Researcher: The target is a polymerase nucleotidyl transferase domain-containing protein from Alphaproteobacteria, possibly a single domain of it.

Target sequence: MTSRLAPVLDELRRAAPDLQRRGIVHAGVFGSVARGDERPDSDIDIVIEYDVERIGDILDLVTVADAIGGMVRRRLPGSRVDVADACMLRPPVRAAVQRDAVYAF

Starting nanobody, numbered sequentially along the chain: EVQLVESGGGLVQTGGSLRLSCTASGSLFSFSVMGWYRQVPGTQYELVAGIFINDYQRYEDSVKGRFTISRDNAKNTLYLQMNSLKPEDTGMYYCAGIQLPLGKESWGQGTQVTVSS

Structure prediction before any mutation:
Amino acid sequence: MTSRLAPVLDELRRAAPDLQRRGIVHAGVFGSVARGDERPDSDIDIVIEYDVERIGDILDLVTVADAIGGMVRRRLPGSRVDVADACMLRPPVRAAVQRDAVYAF
Amino acid sequence: EVQLVESGGGLVQTGGSLRLSCTASGSLFSFSVMGWYRQVPGTQYELVAGIFINDYQRYEDSVKGRFTISRDNAKNTLYLQMNSLKPEDTGMYYCAGIQLPLGKESWGQGTQVTVSS
């Protein structure tokens, strides 16, 4: 069983200059993939932090989330990718991110 | 799925005021950011005002000082207070929000604002 953590981090690191130009200041993997206990059908959970002053149109967050999902699925076809906003994590998810997240940048 | 319903539009004279409301079927904390868009005749939506979950607010230049975005989390309602209205503010106003996961957007059905000269 090959972990999906390293390939996902690699894609995020490769994309970091573009994501940073679009206002993303940090991006990481959390959840079962970050812990190393994922099942084959587990979602790939991505957390992002962004600078609200650098987000022009609020719909740009949809575009960035779609771009992240697309690049991960290109590397890992068939993956379900969820992109979460670090600023609005519910307590159980926030605890999971604080405990387990592995940041690409 | 959190649904958004706008109200408060109408006909008003130049210099008048309106307050738009956008009531959500669930918590406003479901949204990373919410905002008001207006549709100029044709197809272009224009961001009028936005409010992020951390309360950072932004406004389109032509409405700064006249419009105020706010929210009441207890009532799950987003507001747009529109003062000193001008005929160029006429349009269909939509409430929108970006939910988790961030690739998901919600839109209301719109409320018409018409400013007569």

Modeller: All structures and effects on binding here are a prediction model's informed guesses, not measurements.

Researcher: The first design makes F52L and N54K in CDR2 and I98F in CDR3. F52 rests on target Y50, V52, I55 and I58, N54 grazes target V52, and I98 contacts target L59 and V62. What happens?

Modeller: Predicted binding is far weaker, and no reliable pose emerges. Leucine may cover too little of that hydrophobic patch, or phenylalanine may crowd position 98, but the effects can't be separated.

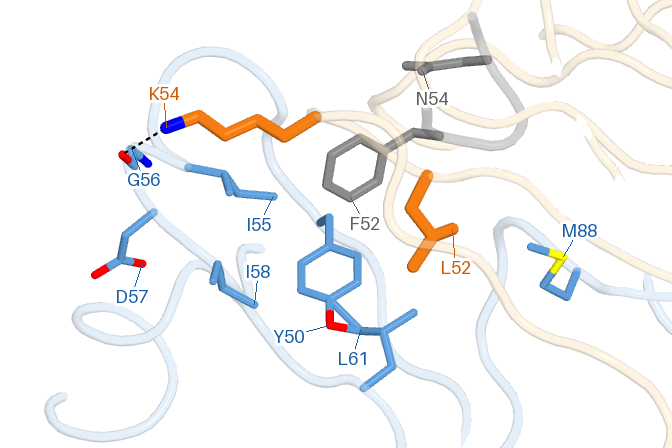
F52L and N54K near target Y50, I55 and I58, with old side chains gray, new ones orange and target residues blue. Here and below, any dashes link polar atoms that lie close in one sampled model; some don't hold up in repeat predictions, and the text doesn't count them.

Researcher: What about S27A, Y56I and R58T? S27 in CDR1 has no lasting contact. In CDR2, Y56 lies against target V52 and E53, and R58 hydrogen-bonds to the target backbone at E53, I55 and G56.

Modeller: This is a poorer predicted binder. I56 keeps only target V52, while T58 and A27 hold nothing steadily. The shorter CDR2 side chains probably give up contacts without replacing them.

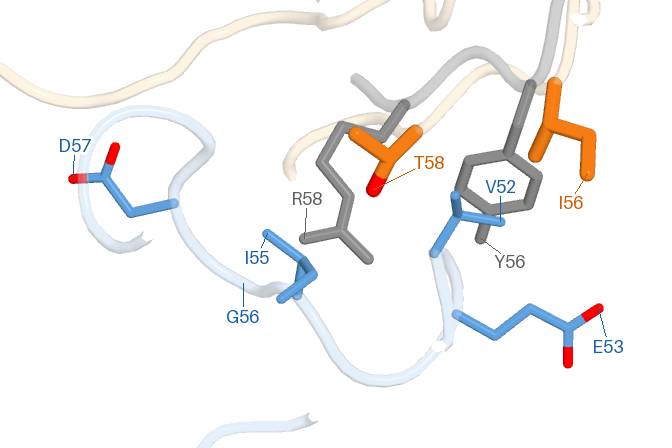
R58T and Y56I beside target V52, E53, I55 and G56.

Researcher: And I53H in CDR2, with I98V and L100I in CDR3? I53 touches target M88, I98 target L59 and V62, and L100 target D85 and M88.

Modeller: The combination is predicted to be advantageous and becomes the parent. H53 adds target C87, V98 keeps both partners, and I100 retains only target M88. The smaller valine may fit more easily, though the contacts don't clearly explain the gain.

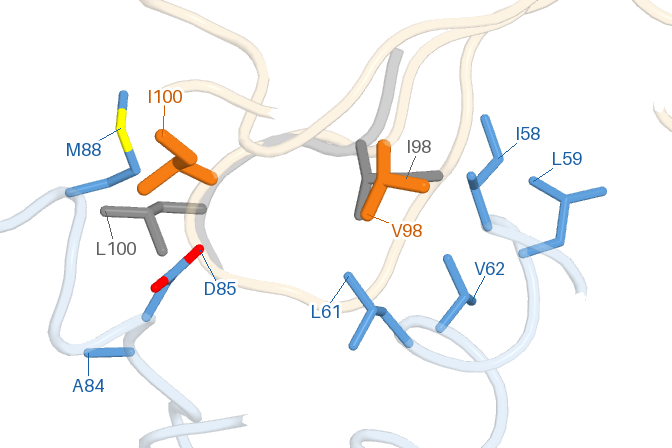
I98V and L100I near target L59, V62, D85 and M88.

Researcher: Suppose CDR3 takes I100L, L102Y and E105W. I100 sits on target M88 and E105 on target L59. L102 contacts target I48 and D85 and makes a backbone hydrogen bond with target V83.

Modeller: Together they are predicted to be harmful. L100 shifts to target D85 and W105 adds target V62, but Y102 has no stable contact. Losing that hold on the target's strand may outweigh the added packing.

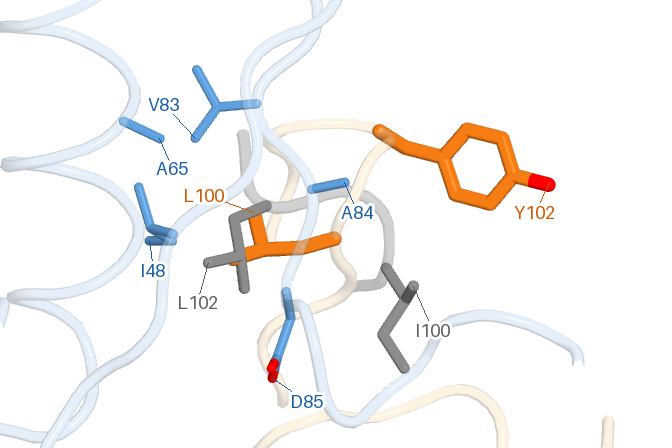
L102Y and I100L near target I48, V83 and D85, with the old binder overlaid on the new pose.

Researcher: How do S32D, A96N and V98I fare? S32 in CDR1 hydrogen-bonds to target D85, A96 in CDR3 brushes target I58, and V98 meets target L59 and V62.

Modeller: They are predicted to be very damaging. The pose moves, I98 loses target L59, and R58 stops packing against target G56. N96 makes only faint contacts. D32 reaches target M88 but puts a negative charge beside target D85, so repulsion is a likely contributor.

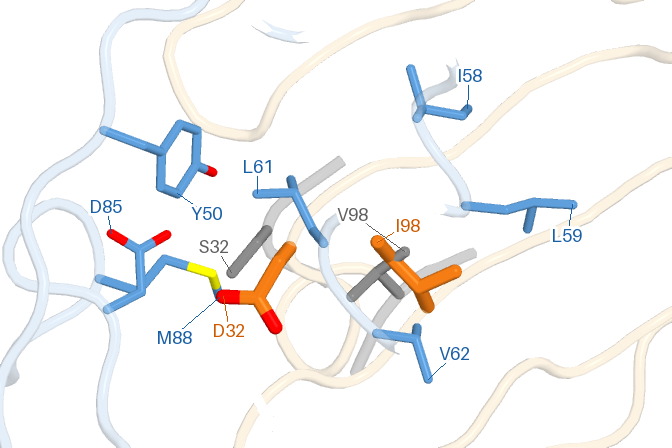
V98I and S32D near target L59, V62, D85 and M88.

Researcher: Take F52L, Y56R and K104E. F52 covers target Y50, V52 and I55, Y56 leans on target V52 and E53, and K104 in CDR3 skims target V62.

Modeller: Predicted binding is much weaker, with no dependable pose. Both designs containing F52L have ended this way, which suggests the ring matters, although Y56R removes another ring here.

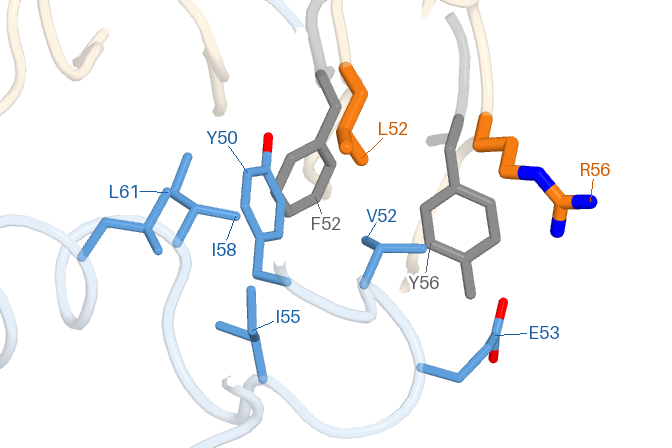
F52L and Y56R beside target Y50, V52, E53 and I55.

Researcher: What of Y56F, L102S and E105L? Y56 contacts target V52 and E53, L102 holds target I48, V83 and D85, and E105 touches target L59.

Modeller: That gives a poorer predicted binder. F56 and L105 keep the same partners, but S102 disengages. I100 trades target M88 for L61, A84 and D85, and V98 loses target L59. This parent seems to rely on L102 to position CDR3.

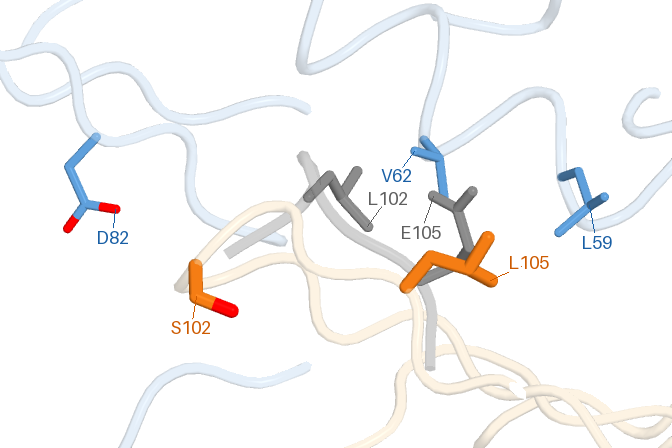
L102S and E105L near target L59, V62 and D82, with the old binder overlaid on the new pose.

Researcher: Consider S32T, V98N and E105P. S32 bonds to target D85, V98 sits against target L59 and V62, and E105 also meets target L59.

Modeller: The set is predicted to be severely harmful, and the model finds no convincing pose. Polar asparagine is probably a poor match for that greasy helix face, and proline may distort CDR3.

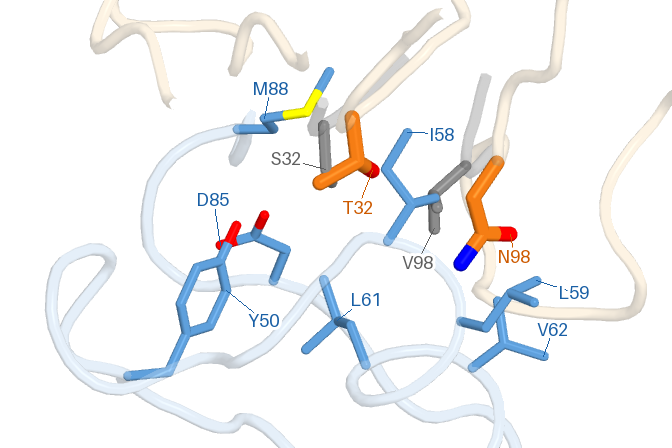
S32T and V98N near target L59, V62 and D85.

Researcher: What if we make V33A, Q57K and P101S? V33 in CDR1 contacts target I58, Q57 in CDR2 has no regular partner, and P101 in CDR3 grazes target V83.

Modeller: Predicted binding is stronger, so this is the new parent. A33 keeps target I58, K57 stays free, and S101 lightly touches target V83 through D85. F52 and I100 gain target L61, and I100 also gains target Y50. Meanwhile H53, I100 and L102 lose target C87, M88 and I48, respectively. A smaller residue at 33 and a more flexible loop may let the hydrophobic side chains settle closer.

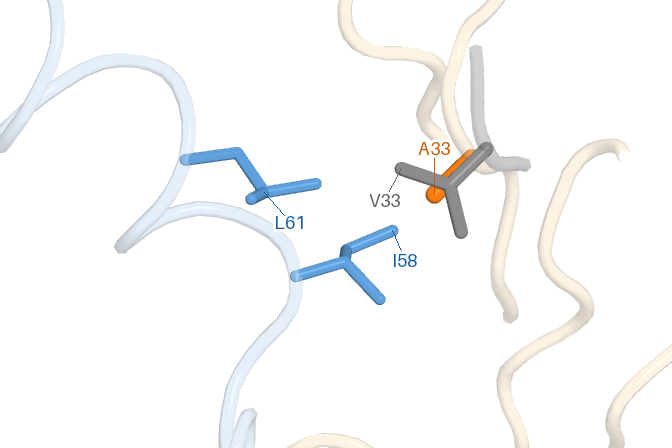
V33A beside target I58 and L61.

Researcher: How about S30T, V98I and S101Y? S30 in CDR1 brushes target M88, V98 nestles against target L59, L61 and V62, and S101 skims target V83 through D85.

Modeller: These are predicted to be tolerated, with little change, and the parent stays. I98 exchanges target L59 for I58, and framework Y37 gains a hydrogen bond to the backbone of target L59. T30 loses its slight contact and Y101 only grazes target V83. Isoleucine apparently can fit at 98.

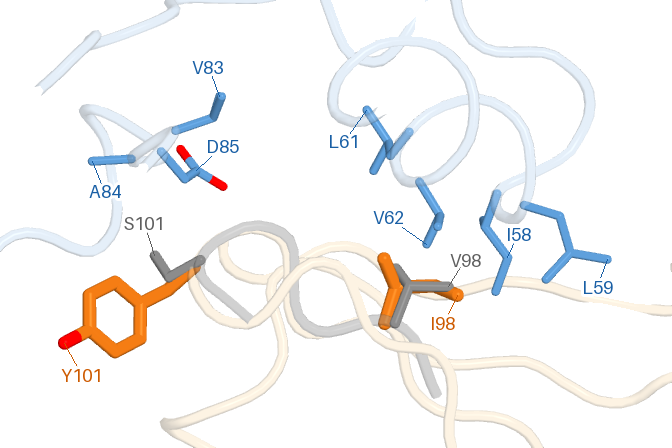
V98I and S101Y near target I58, L61, V62 and V83.

Researcher: And G35D, R58K and V98S? G35 in CDR1 just reaches target I58, R58 bonds to the backbone of target E53 and I55, and V98 contacts target L59, L61 and V62.

Modeller: This is a far poorer predicted binder. D35 bonds to the backbone of target I58 but lies near the like-charged target D57. K58 still finds target backbone, at V52 and I55. S98 touches only target I58, which A33, Y37 and F52 all lose. Repulsion and lost hydrophobic packing are plausible causes.

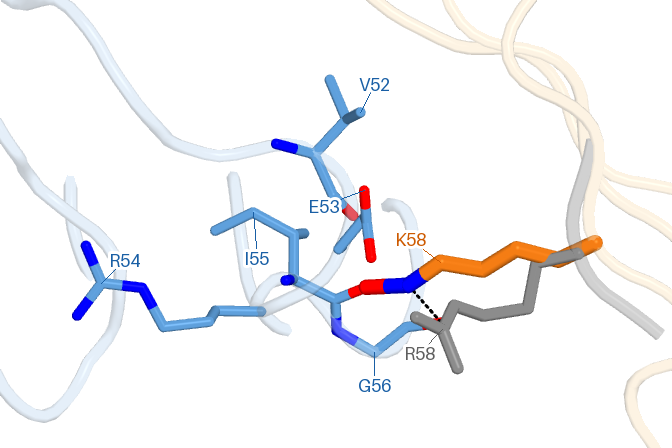
R58K near target V52, E53 and I55.

Researcher: What do S32N, R58I and G103A do? S32 bonds to target D85, R58 to the backbone of target E53 and I55, and G103 in CDR3 brushes target V62 and D66.

Modeller: They are predicted to be helpful and are carried forward. N32 keeps the bond and adds target M88. The binder's I58 only skims target residues 55 through 58, A103 remains a light contact, and E105 gains target V62. The arginine's bonds are evidently dispensable here. Asparagine may help by offering more reach than serine without aspartate's charge.

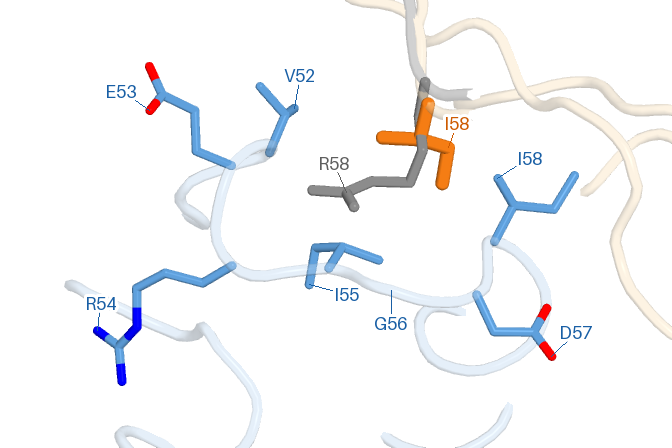
R58I beside target E53, I55, G56 and D57.

Researcher: Now F29S, L102G and E105A. F29 in CDR1 grazes target M88, L102 no longer has a steady partner, and E105 lies on target L59 and V62.

Modeller: Predicted binding is stronger again, making this the parent. S29 and A105 touch only lightly, and G102 stays uninvolved. A103 now rests on target A65 and D66, and Y37 bonds to the backbone of target L59. With L102 already disengaged, glycine may free the loop to approach the helix.

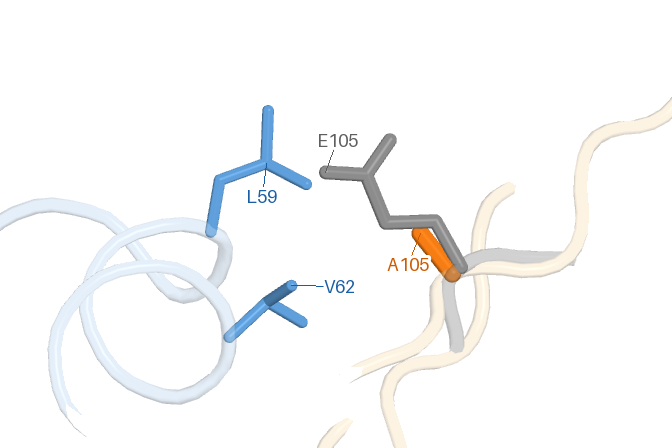
E105A beside target L59 and V62.

Researcher: What comes of N32Y, F52Y and V98I? N32 engages target D85 and M88. F52 spans target Y50, V52, I55, I58 and L61, and V98 meets target I58, L59, L61 and V62.

Modeller: The mutations are predicted to be highly damaging. Y32 packs broadly, including on target Y50, but loses the bond to target D85. Y52 bonds to the backbone of target I55 yet leaves target Y50. I98 loses target L59, and I100 loses target I48 and V83. The added bulk probably crowds the interface.

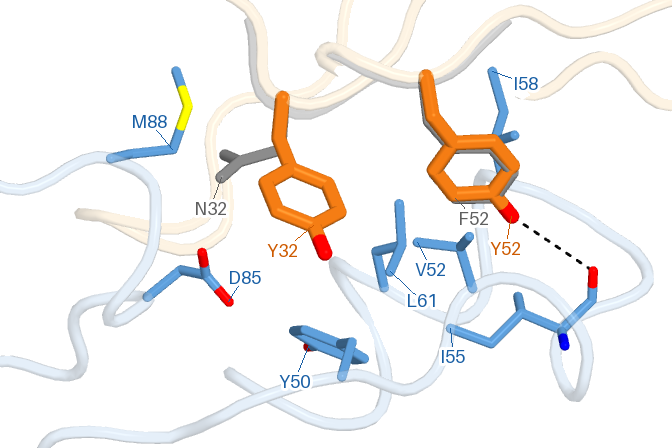
F52Y and N32Y near target Y50, I55, D85 and M88.

Researcher: And S30R, F52N and Y56F? S30 brushes target M88, F52 covers the hydrophobic patch around target I55, and Y56 contacts target V52 and E53.

Modeller: Predicted binding is far weaker, with no trustworthy pose. F56 kept its contacts earlier, so I suspect mainly the small, polar N52, though no design isolates it.

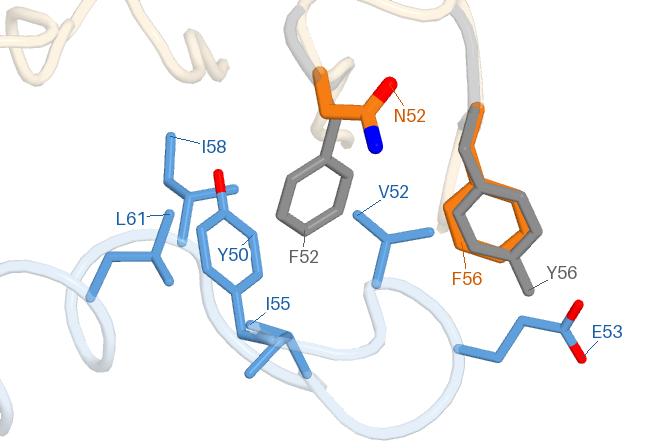
F52N and Y56F near target Y50, V52, E53 and I55, with the variant overlaid on the earlier design's pose.

Researcher: What about H53A, Q99R and K104S? H53 lies on target M88, while Q99 and K104 in CDR3 skim target V62.

Modeller: They are predicted to be harmless but no improvement, so the parent stays. A53 still touches target M88, and R99 and S104 still graze target V62. These positions seem undemanding.

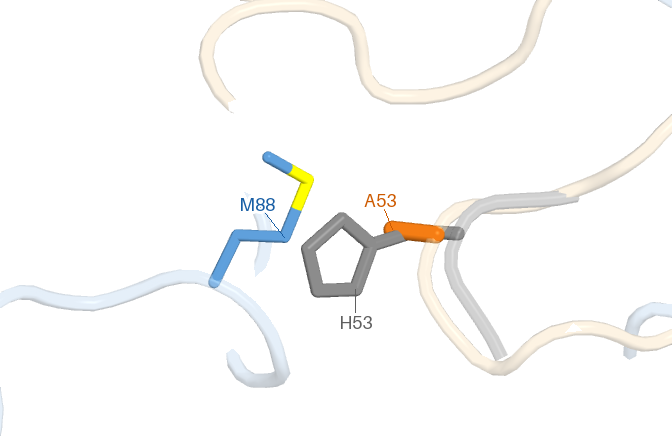
H53A beside target M88.

Researcher: Which design is best overall?

Modeller: The parent that gained F29S, L102G and E105A. It also carries S32N, V33A, I53H, Q57K, R58I, I98V, L100I, P101S and G103A. It is a far better predicted binder than the start, with a confidently modelled interface.

Its sequence: EVQLVESGGGLVQTGGSLRLSCTASGSLSSFNAMGWYRQVPGTQYELVAGIFHNDYKIYEDSVKGRFTISRDNAKNTLYLQMNSLKPEDTGMYYCAGVQISGAKASWGQGTQVTVSS

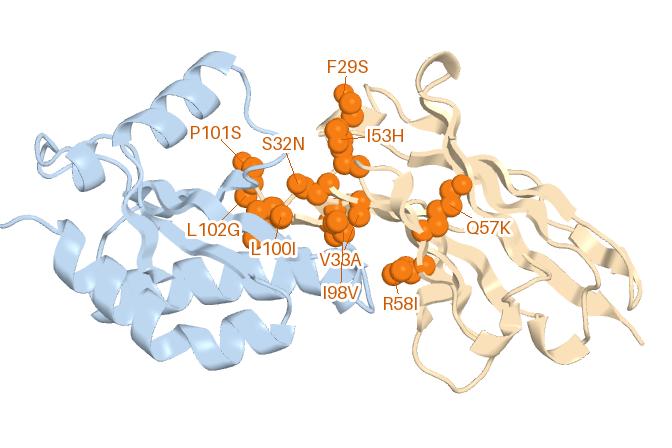
The whole final complex, with the target pale blue, the binder pale orange and side chains that differ from the start as orange spheres.

Researcher: So what does this target want from a binder?

Modeller: The predictions favor close hydrophobic packing. Phenylalanine at 52 covers target Y50, V52, I55, I58 and L61, with Y56 alongside. Valine, or sometimes isoleucine, suits 98 against the helix at target I58 through V62, and I100 bridges target L61 and the strands. Framework Y37 and W107 rest on target L59.

They also favor neutral hydrogen-bonding partners for the target's aspartates: N32 for D85 and Y37 for D57. Small residues at 33 and along CDR3 from 101 to 103 and at 105 accompany the gains, though shrinking L102 fares well only once it has disengaged.

The predictions argue against acidic residues at 32 or 35, polar ones at 98, heavy bulk at 32, and replacing F52. Since mutations always came in groups, each of these preferences is an inference.